Substitutions in an antibody Fv against a bacterial PaaI family thioesterase

The target was a bacterial PaaI family thioesterase: MPFTKRLGVQVLEHGRDVVTSRLAWDESLCTVGGVMHGGVLMSLADATAAVCAFLNLPDGAKGTTTIESKTNFLRAVRQGYATATSRPLHAGRTVIVVETEVRDDAGKLAAKVTQTQAVLS

The starting Fv, with heavy (HC) and light (LC) chains each numbered sequentially, was: VH: QVQLQESGAGLVKPSETLSLTCGVAGGSINSSFWSWIRQPPGKGLEWIGEILYTGYKKYNPSLKSRVTISVDTSKSQFSLKLSSVTAADTAVYYCALNVLLSISAFHMLYWGQGTLVTVSS VL: DIQMTQSPSILSASVGDRVTITCRASQSIGDLLAWYQQKPGKAPTLVIYDADDLLSGVPSRFSGTESGTEFTLTISSLQPDDFATYYCQQNYDSSLTFGQGTKLEIK

The two are predicted to dock like this:
Amino acid sequence: MPFTKRLGVQVLEHGRDVVTSRLAWDESLCTVGGVMHGGVLMSLADATAAVCAFLNLPDGAKGTTTIESKTNFLRAVRQGYATATSRPLHAGRTVIVVETEVRDDAGKLAAKVTQTQAVLS
Amino acid sequence: QVQLQESGAGLVKPSETLSLTCGVAGGSINSSFWSWIRQPPGKGLEWIGEILYTGYKKYNPSLKSRVTISVDTSKSQFSLKLSSVTAADTAVYYCALNVLLSISAFHMLYWGQGTLVTVSS
Amino acid sequence: DIQMTQSPSILSASVGDRVTITCRASQSIGDLLAWYQQKPGKAPTLVIYDADDLLSGVPSRFSGTESGTEFTLTISSLQPDDFATYYCQQNYDSSLTFGQGTKLEIK
């Protein structure tokens, strides 16, 4: 998917227990006020959580698809990187739930995302 | 550092089954795609198939009727069986481990050194 | 199957030359294209993934480009270690395919 490449999403860490990725603040990714667009944070979290869900698939499964994502925006990102950290909350045979925290370079929580993935067989 | 090693008989009679095992050492391998690739002497590379850590398989359509790939994650091994071989199946056989290098794609980063299998009447 | 057609099949060049190898996909594959280098008697090694992303540890003289269904591998100043066979490979389809290879040899 070239969308995440165009956003500049970089994978920092990936494993069954945690997936971490980030993207850089850029003027083209902002609202009028120079704040990183909420949709950009949602896209970062979506991609990170999808990898986390994929790495937690049950036996026989071929993949996942997102059925729900909820984001609470808690702080603006005005510079540096937005870093997403995804962890599984639940990994079942039909449903995987992933929690993602998006933080700025100071470690402050910018967004919290809960995402439900359907398991495809 | 991940290391891959192919093993199996280097000589197989026509009409019999080619059987290879790939051992994987070093690093984490429990959430990946594992691939087999072959190269006839002096020729190009041909993808044979892959297996996801869940057991989900994909095969080259031209070989599908004769190929079985399996994985044993407890032993960090995966295997290839190719039935009803002919001289056309003489090739160097490689195993490869797919690693998540971008947020949306796996790539064959680690390759075994390859093992020549000769089909000789 | 998606066919990957490389050109040229053989490329003769001298140390210091700028060389370009081309790979064309039979249909759109986005940026899901990798380049591999293979030396005689050795396994292929990944050079570029996702059309233009350089693998860590690969010299910066290597680069990739994408335009529609045409992909290029460029070596800006050829070194002795770069003489090898190069393969492109699409990772878009469920059945992965390689180009037929380009042998880069010393003039």

All structures and binding effects described here were computed, and none was measured.

The first step, HC S31D, made predicted binding no different. In CDR-H1, the serine had rested against target L55 and hydrogen-bonded to its backbone, whereas the aspartate only grazed target G15 and L55. Those serine contacts apparently counted for little, and the starting design remained the parent sequence.

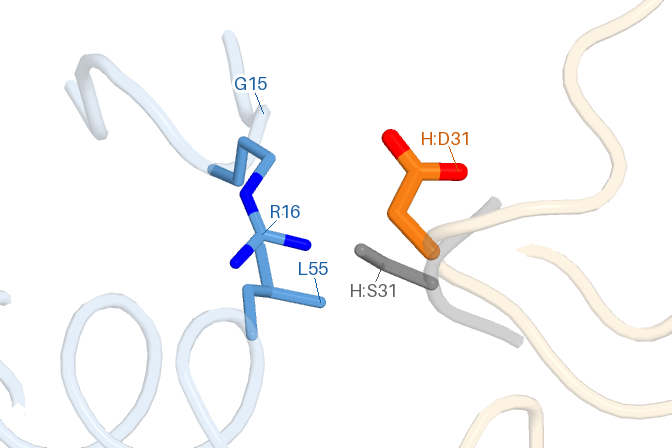
HC S31D near target G15, R16 and L55, with the old side chain gray, the new one orange and target residues blue. The close-ups each come from a single predicted structure, whose polar contacts are dashed; the text counts only contacts that most of the models share.

Applied to this binder, HC S104E was predicted to be beneficial. The CDR-H3 serine had scarcely reached target M1 and T4, while the glutamate lay against target P2 and hydrogen-bonded to T4. The longer side chain probably bridged a gap to the target's N-terminal segment. This variant became the parent sequence.

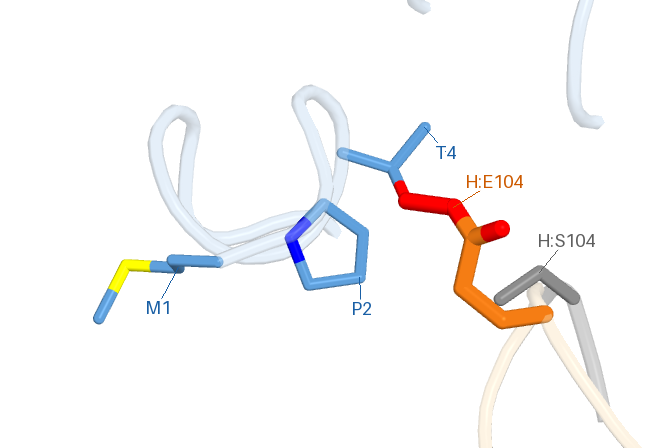
HC S104E with target M1, P2 and T4.

By the next prediction, LC D50P would make binding much weaker. The CDR-L2 aspartate had made a backbone hydrogen bond to target K5, and the proline variant could not be placed reliably on the target. Proline has no amide hydrogen and restricts the backbone, so it may have distorted this loop. It was not kept.

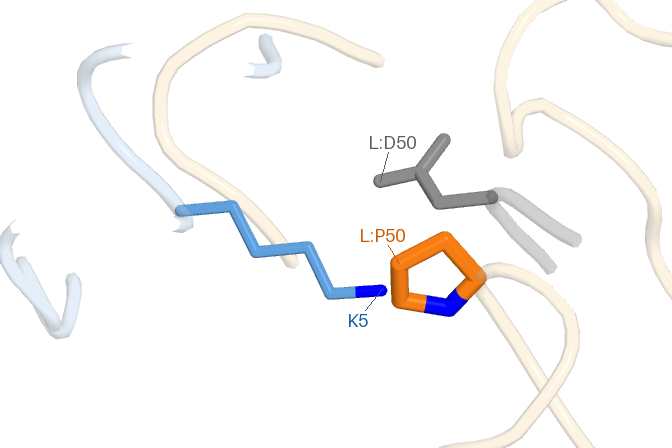
LC D50P with target K5.

The computed effect of HC I103T on binding was negative. From CDR-H3, the isoleucine had nestled among target T4, V9, V11, A47 and V51, a largely nonpolar patch. Threonine kept A47 and V51 and hydrogen-bonded to T4, but lost V9 and V11. New backbone hydrogen bonds elsewhere, to target H14 and V11, evidently did not repay the lost hydrophobic packing, and the isoleucine stayed.

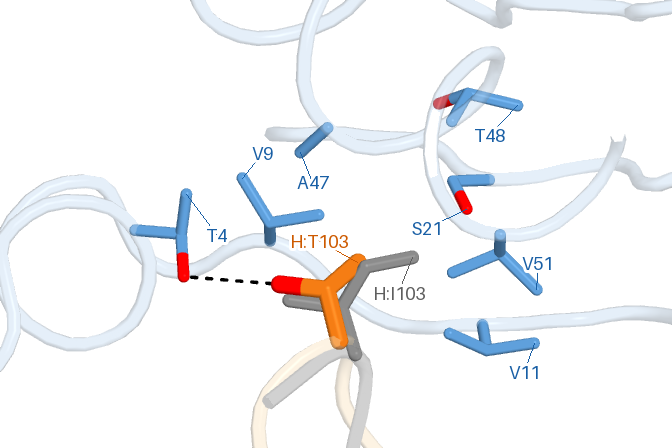
HC I103T among target T4, V9, V11, S21, A47, T48 and V51.

Binding was next modelled for LC D31Y, which hurt it. The CDR-L1 aspartate had touched target P2 and formed a salt bridge with target K5. Tyrosine lay against both but could not pair with the lysine's charge, and HC E104 lost its contact with P2. Charge seemed more useful here than aromatic surface, and the substitution was dropped.

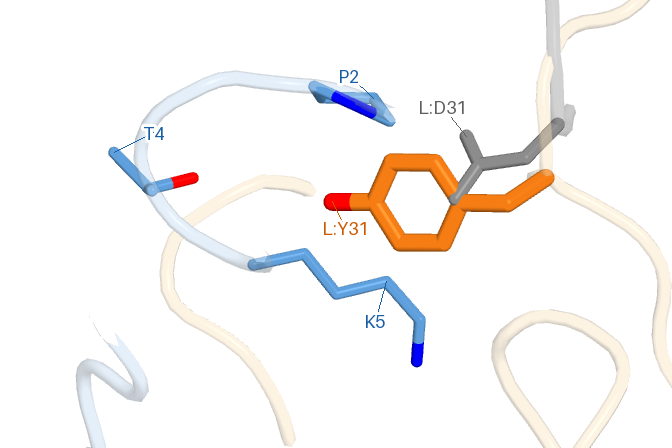
LC D31Y with target P2, T4 and K5.

HC S102F made predicted binding far weaker. The serine had only brushed target V11, and the variant gave no trustworthy complex to inspect. A bulky ring may have been incompatible with the CDR-H3 shape that presented HC L100 and I103 to the target. The parent sequence was unchanged.

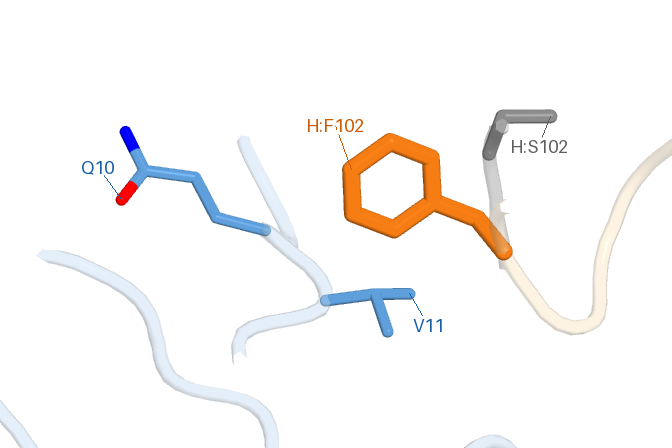
HC S102F near target Q10 and V11, with the variant superposed on the parent's pose.

In the next step, HC Y53A was predicted to benefit binding. The CDR-H2 tyrosine had contacted target L55 and hydrogen-bonded to the target backbone from F54 through L57, whereas alanine merely grazed target R16. Its neighbours rearranged, however: HC N30 gained a backbone hydrogen bond with target R16, HC S31 gained one to target H14, and HC T54 settled against R16, while HC Y56 left target K62. Removing the ring probably let the loops seat differently, which outweighed the tyrosine's own bonds. The substitution joined HC S104E in the parent sequence.

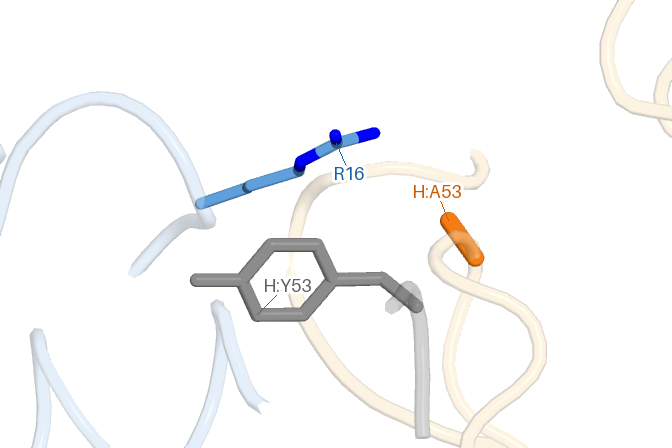
HC Y53A near target R16, with the previous binder superposed on the new pose.

According to the model, HC F33L would make binding stronger. Phenylalanine and leucine at this CDR-H1 position both packed against target F54, and the backbone bond between HC N30 and target R16 disappeared. The contacts therefore did not explain the gain, although the smaller leucine may have fitted the ring more comfortably. It was carried forward.

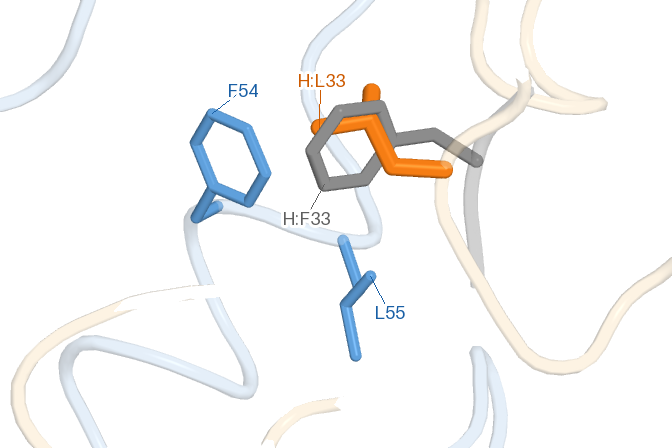
HC F33L with target F54 and L55.

The predicted effect of HC S32T was neutral. Serine and threonine alike made only glancing contact with target H14 and L55, so the added methyl group seemed to find nothing to do. The parent sequence kept its serine.

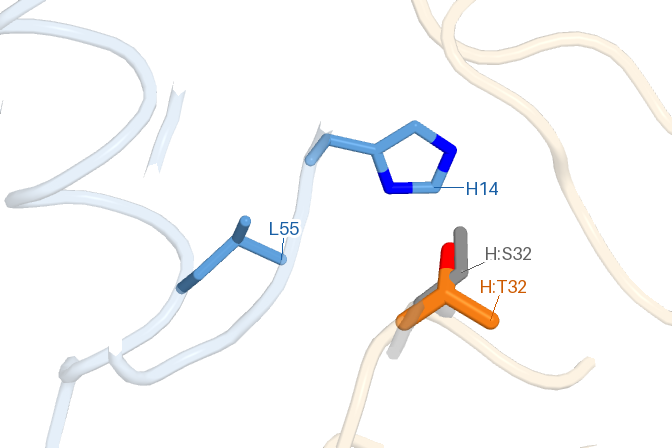
HC S32T with target H14 and L55.

Binding was computed for HC L100Y, which weakened it. Like the CDR-H3 leucine, tyrosine contacted target V11, H14 and V51 and made a backbone hydrogen bond to H14. Nearby, though, HC L33 came away from target F54 and HC F106 from target V51. The larger ring may have crowded a shared hydrophobic surface, and the leucine was retained.

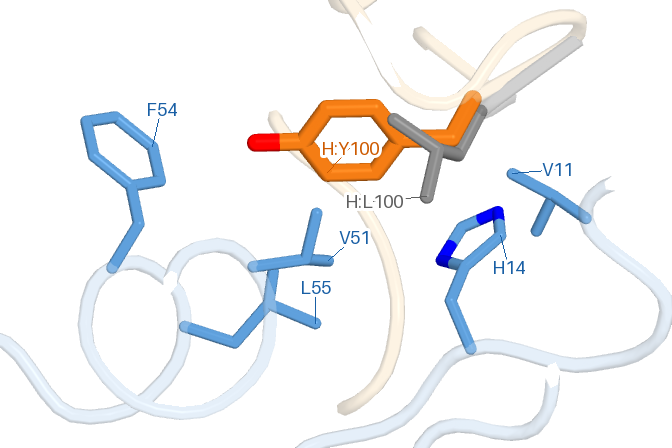
HC L100Y among target V11, H14, V51, F54 and L55.

HC E104R made modelled binding weaker. In this parent sequence the glutamate still lay against target P2 but no longer hydrogen-bonded to target T4. Arginine touched both, so lost packing was not the explanation. More plausibly, a positive charge was unwelcome near target K5. The glutamate stayed.

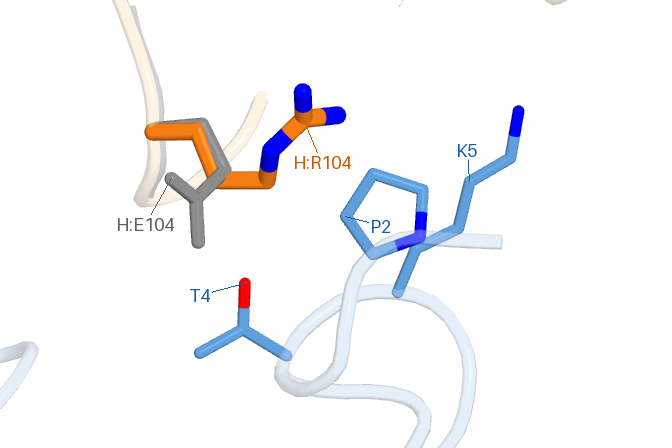
HC E104R with target P2, T4 and K5.

Applied to the same parent sequence, HC S102M was predicted to be highly detrimental. Where serine had skimmed target V11, methionine found no lasting contact. HC F106 also lost target V51, and LC D50 lost its backbone bond to target K5. Together with the phenylalanine result, this suggested that the loop needed a small residue here. The substitution was discarded.

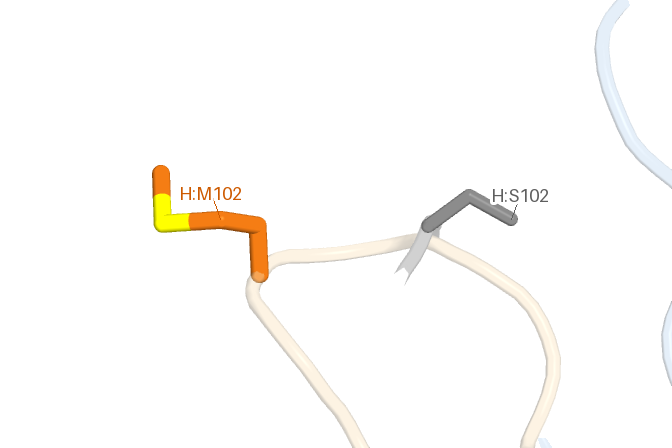
HC S102M, with the previous binder superposed on the new pose and no target residue close enough to draw.

As modelled, LC D52I would leave binding about the same. The aspartate's salt bridge to target K5 was gone, and isoleucine made no stable contact. LC D31 also lost its bridge, but LC D50 exchanged its backbone bond to K5 for packing and a salt bridge. The acidic cluster appeared able to compensate. The parent sequence stood.

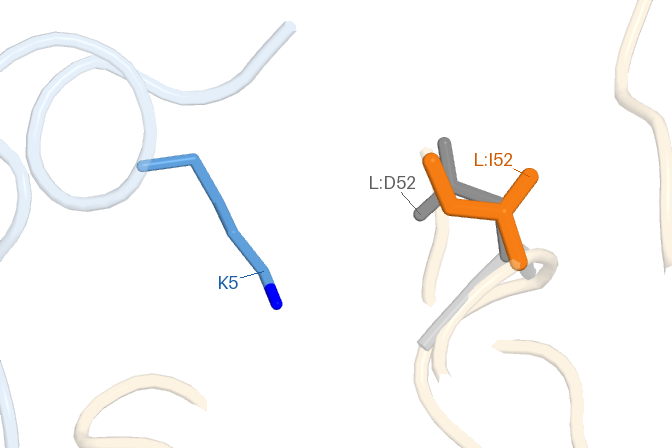
LC D52I with target K5.

The expected effect of HC S32N on binding was neutral. Asparagine formed a hydrogen bond to target H14, which serine had only brushed, and HC S31 gained contact with target G15. HC L100 meanwhile lost its backbone bond to H14, so the changes may have cancelled. The substitution was not adopted.

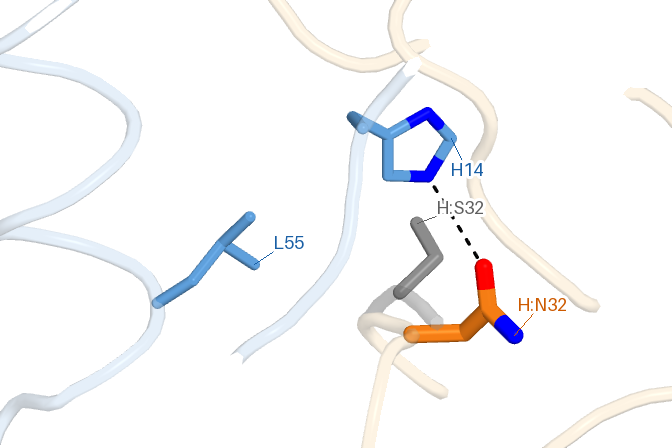
HC S32N with target H14 and L55.

Binding was predicted for HC E104D, which neither helped nor hurt. The shorter acid gave up glutamate's contact with target P2 and hydrogen-bonded to target T4 instead. Given the serine and arginine results, negative charge seemed to matter more than exact reach. Glutamate remained in the parent sequence.

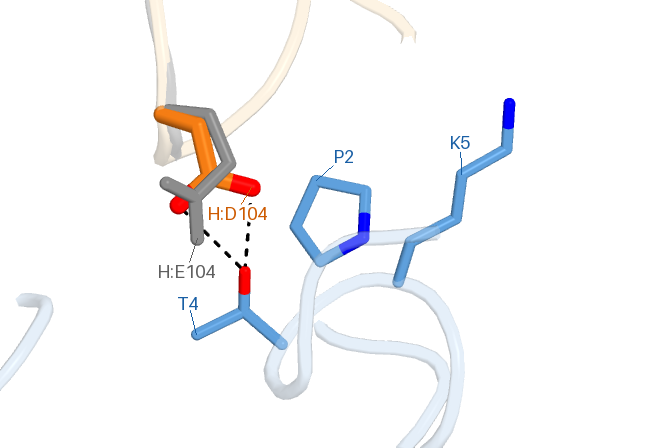
HC E104D with target P2, T4 and K5.

HC L100F made computed binding weaker. Phenylalanine kept the leucine's interactions with target H14 and V51 and reached target F54 and L55, but let go of target V11. HC V99 gained contact with H14, while HC F106 lost V51. As with tyrosine, an aromatic ring seemed to fit less well than leucine, despite its wider reach, and it was not kept.

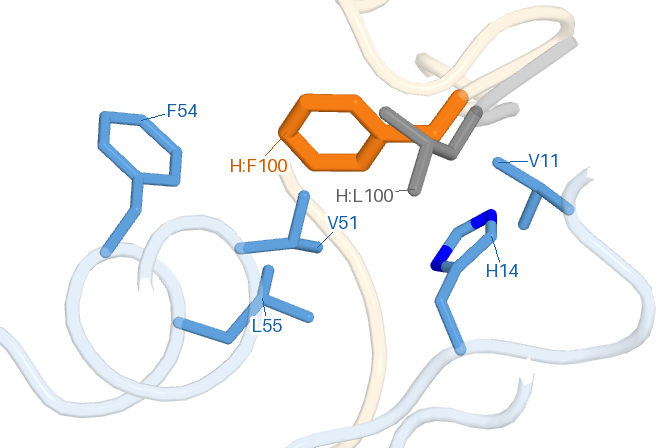
HC L100F among target V11, H14, V51, F54 and L55.

On this binder, LC D52Y was predicted to be neutral. Tyrosine did not engage the target steadily, and the salt bridges from LC D52 and D31 to target K5 were lost. LC D50 again traded its backbone bond for a salt bridge, suggesting that the rearrangement followed from removing the aspartate, whichever residue replaced it. The parent sequence was retained.

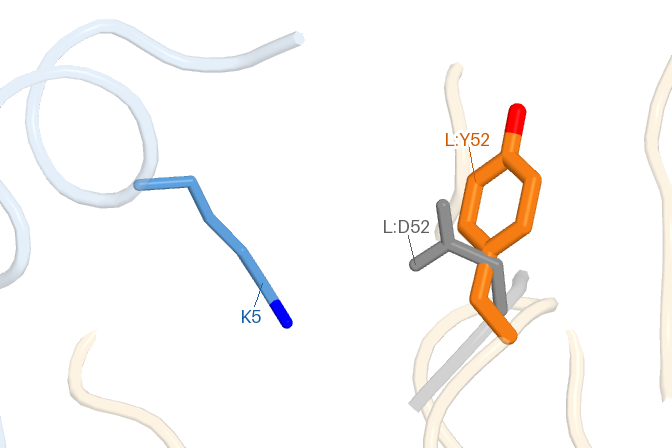
LC D52Y with target K5.

The best design of the series, predicted to bind far better than the start, carried HC F33L/Y53A/S104E: VH: QVQLQESGAGLVKPSETLSLTCGVAGGSINSSLWSWIRQPPGKGLEWIGEILATGYKKYNPSLKSRVTISVDTSKSQFSLKLSSVTAADTAVYYCALNVLLSIEAFHMLYWGQGTLVTVSS VL: DIQMTQSPSILSASVGDRVTITCRASQSIGDLLAWYQQKPGKAPTLVIYDADDLLSGVPSRFSGTESGTEFTLTISSLQPDDFATYYCQQNYDSSLTFGQGTKLEIK

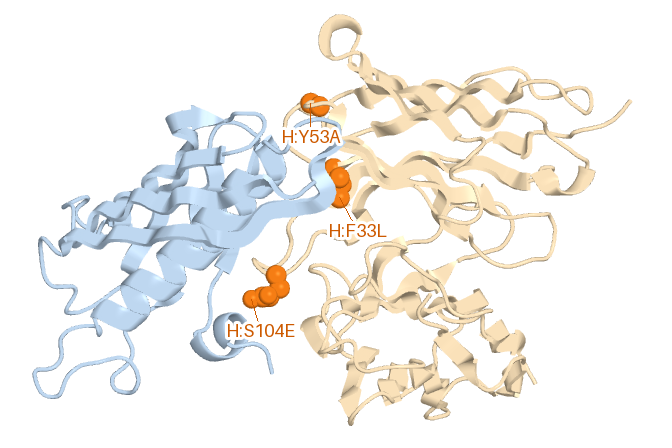
The whole final complex, with the target pale blue, the binder pale orange and the side chains of HC F33L/Y53A/S104E as orange spheres.

Overall, the predictions favored aliphatic side chains against the target's hydrophobic surface. HC I103 covered target V9, V11, A47 and V51, HC L100 lay on target V11, H14 and V51, and HC L33 met target F54. Threonine at HC 103 and aromatic rings at HC 100 or 33 did less well. HC L52 and F106 also packed against target F54 and L55, but were never varied. Small residues were favored at two other positions: alanine over tyrosine at HC 53, and serine strongly over phenylalanine or methionine at HC 102. HC 31 and 32 tolerated the modest polar substitutions tried.

Around target P2, T4 and K5, the predictions favored acidic residues, with glutamate or aspartate at HC 104 and an aspartate cluster at LC 31, 50, 52 and 53, of which LC D52 could be spared. In this region they argued against a positive charge at HC 104, tyrosine in place of LC D31 and, above all, proline at LC 50.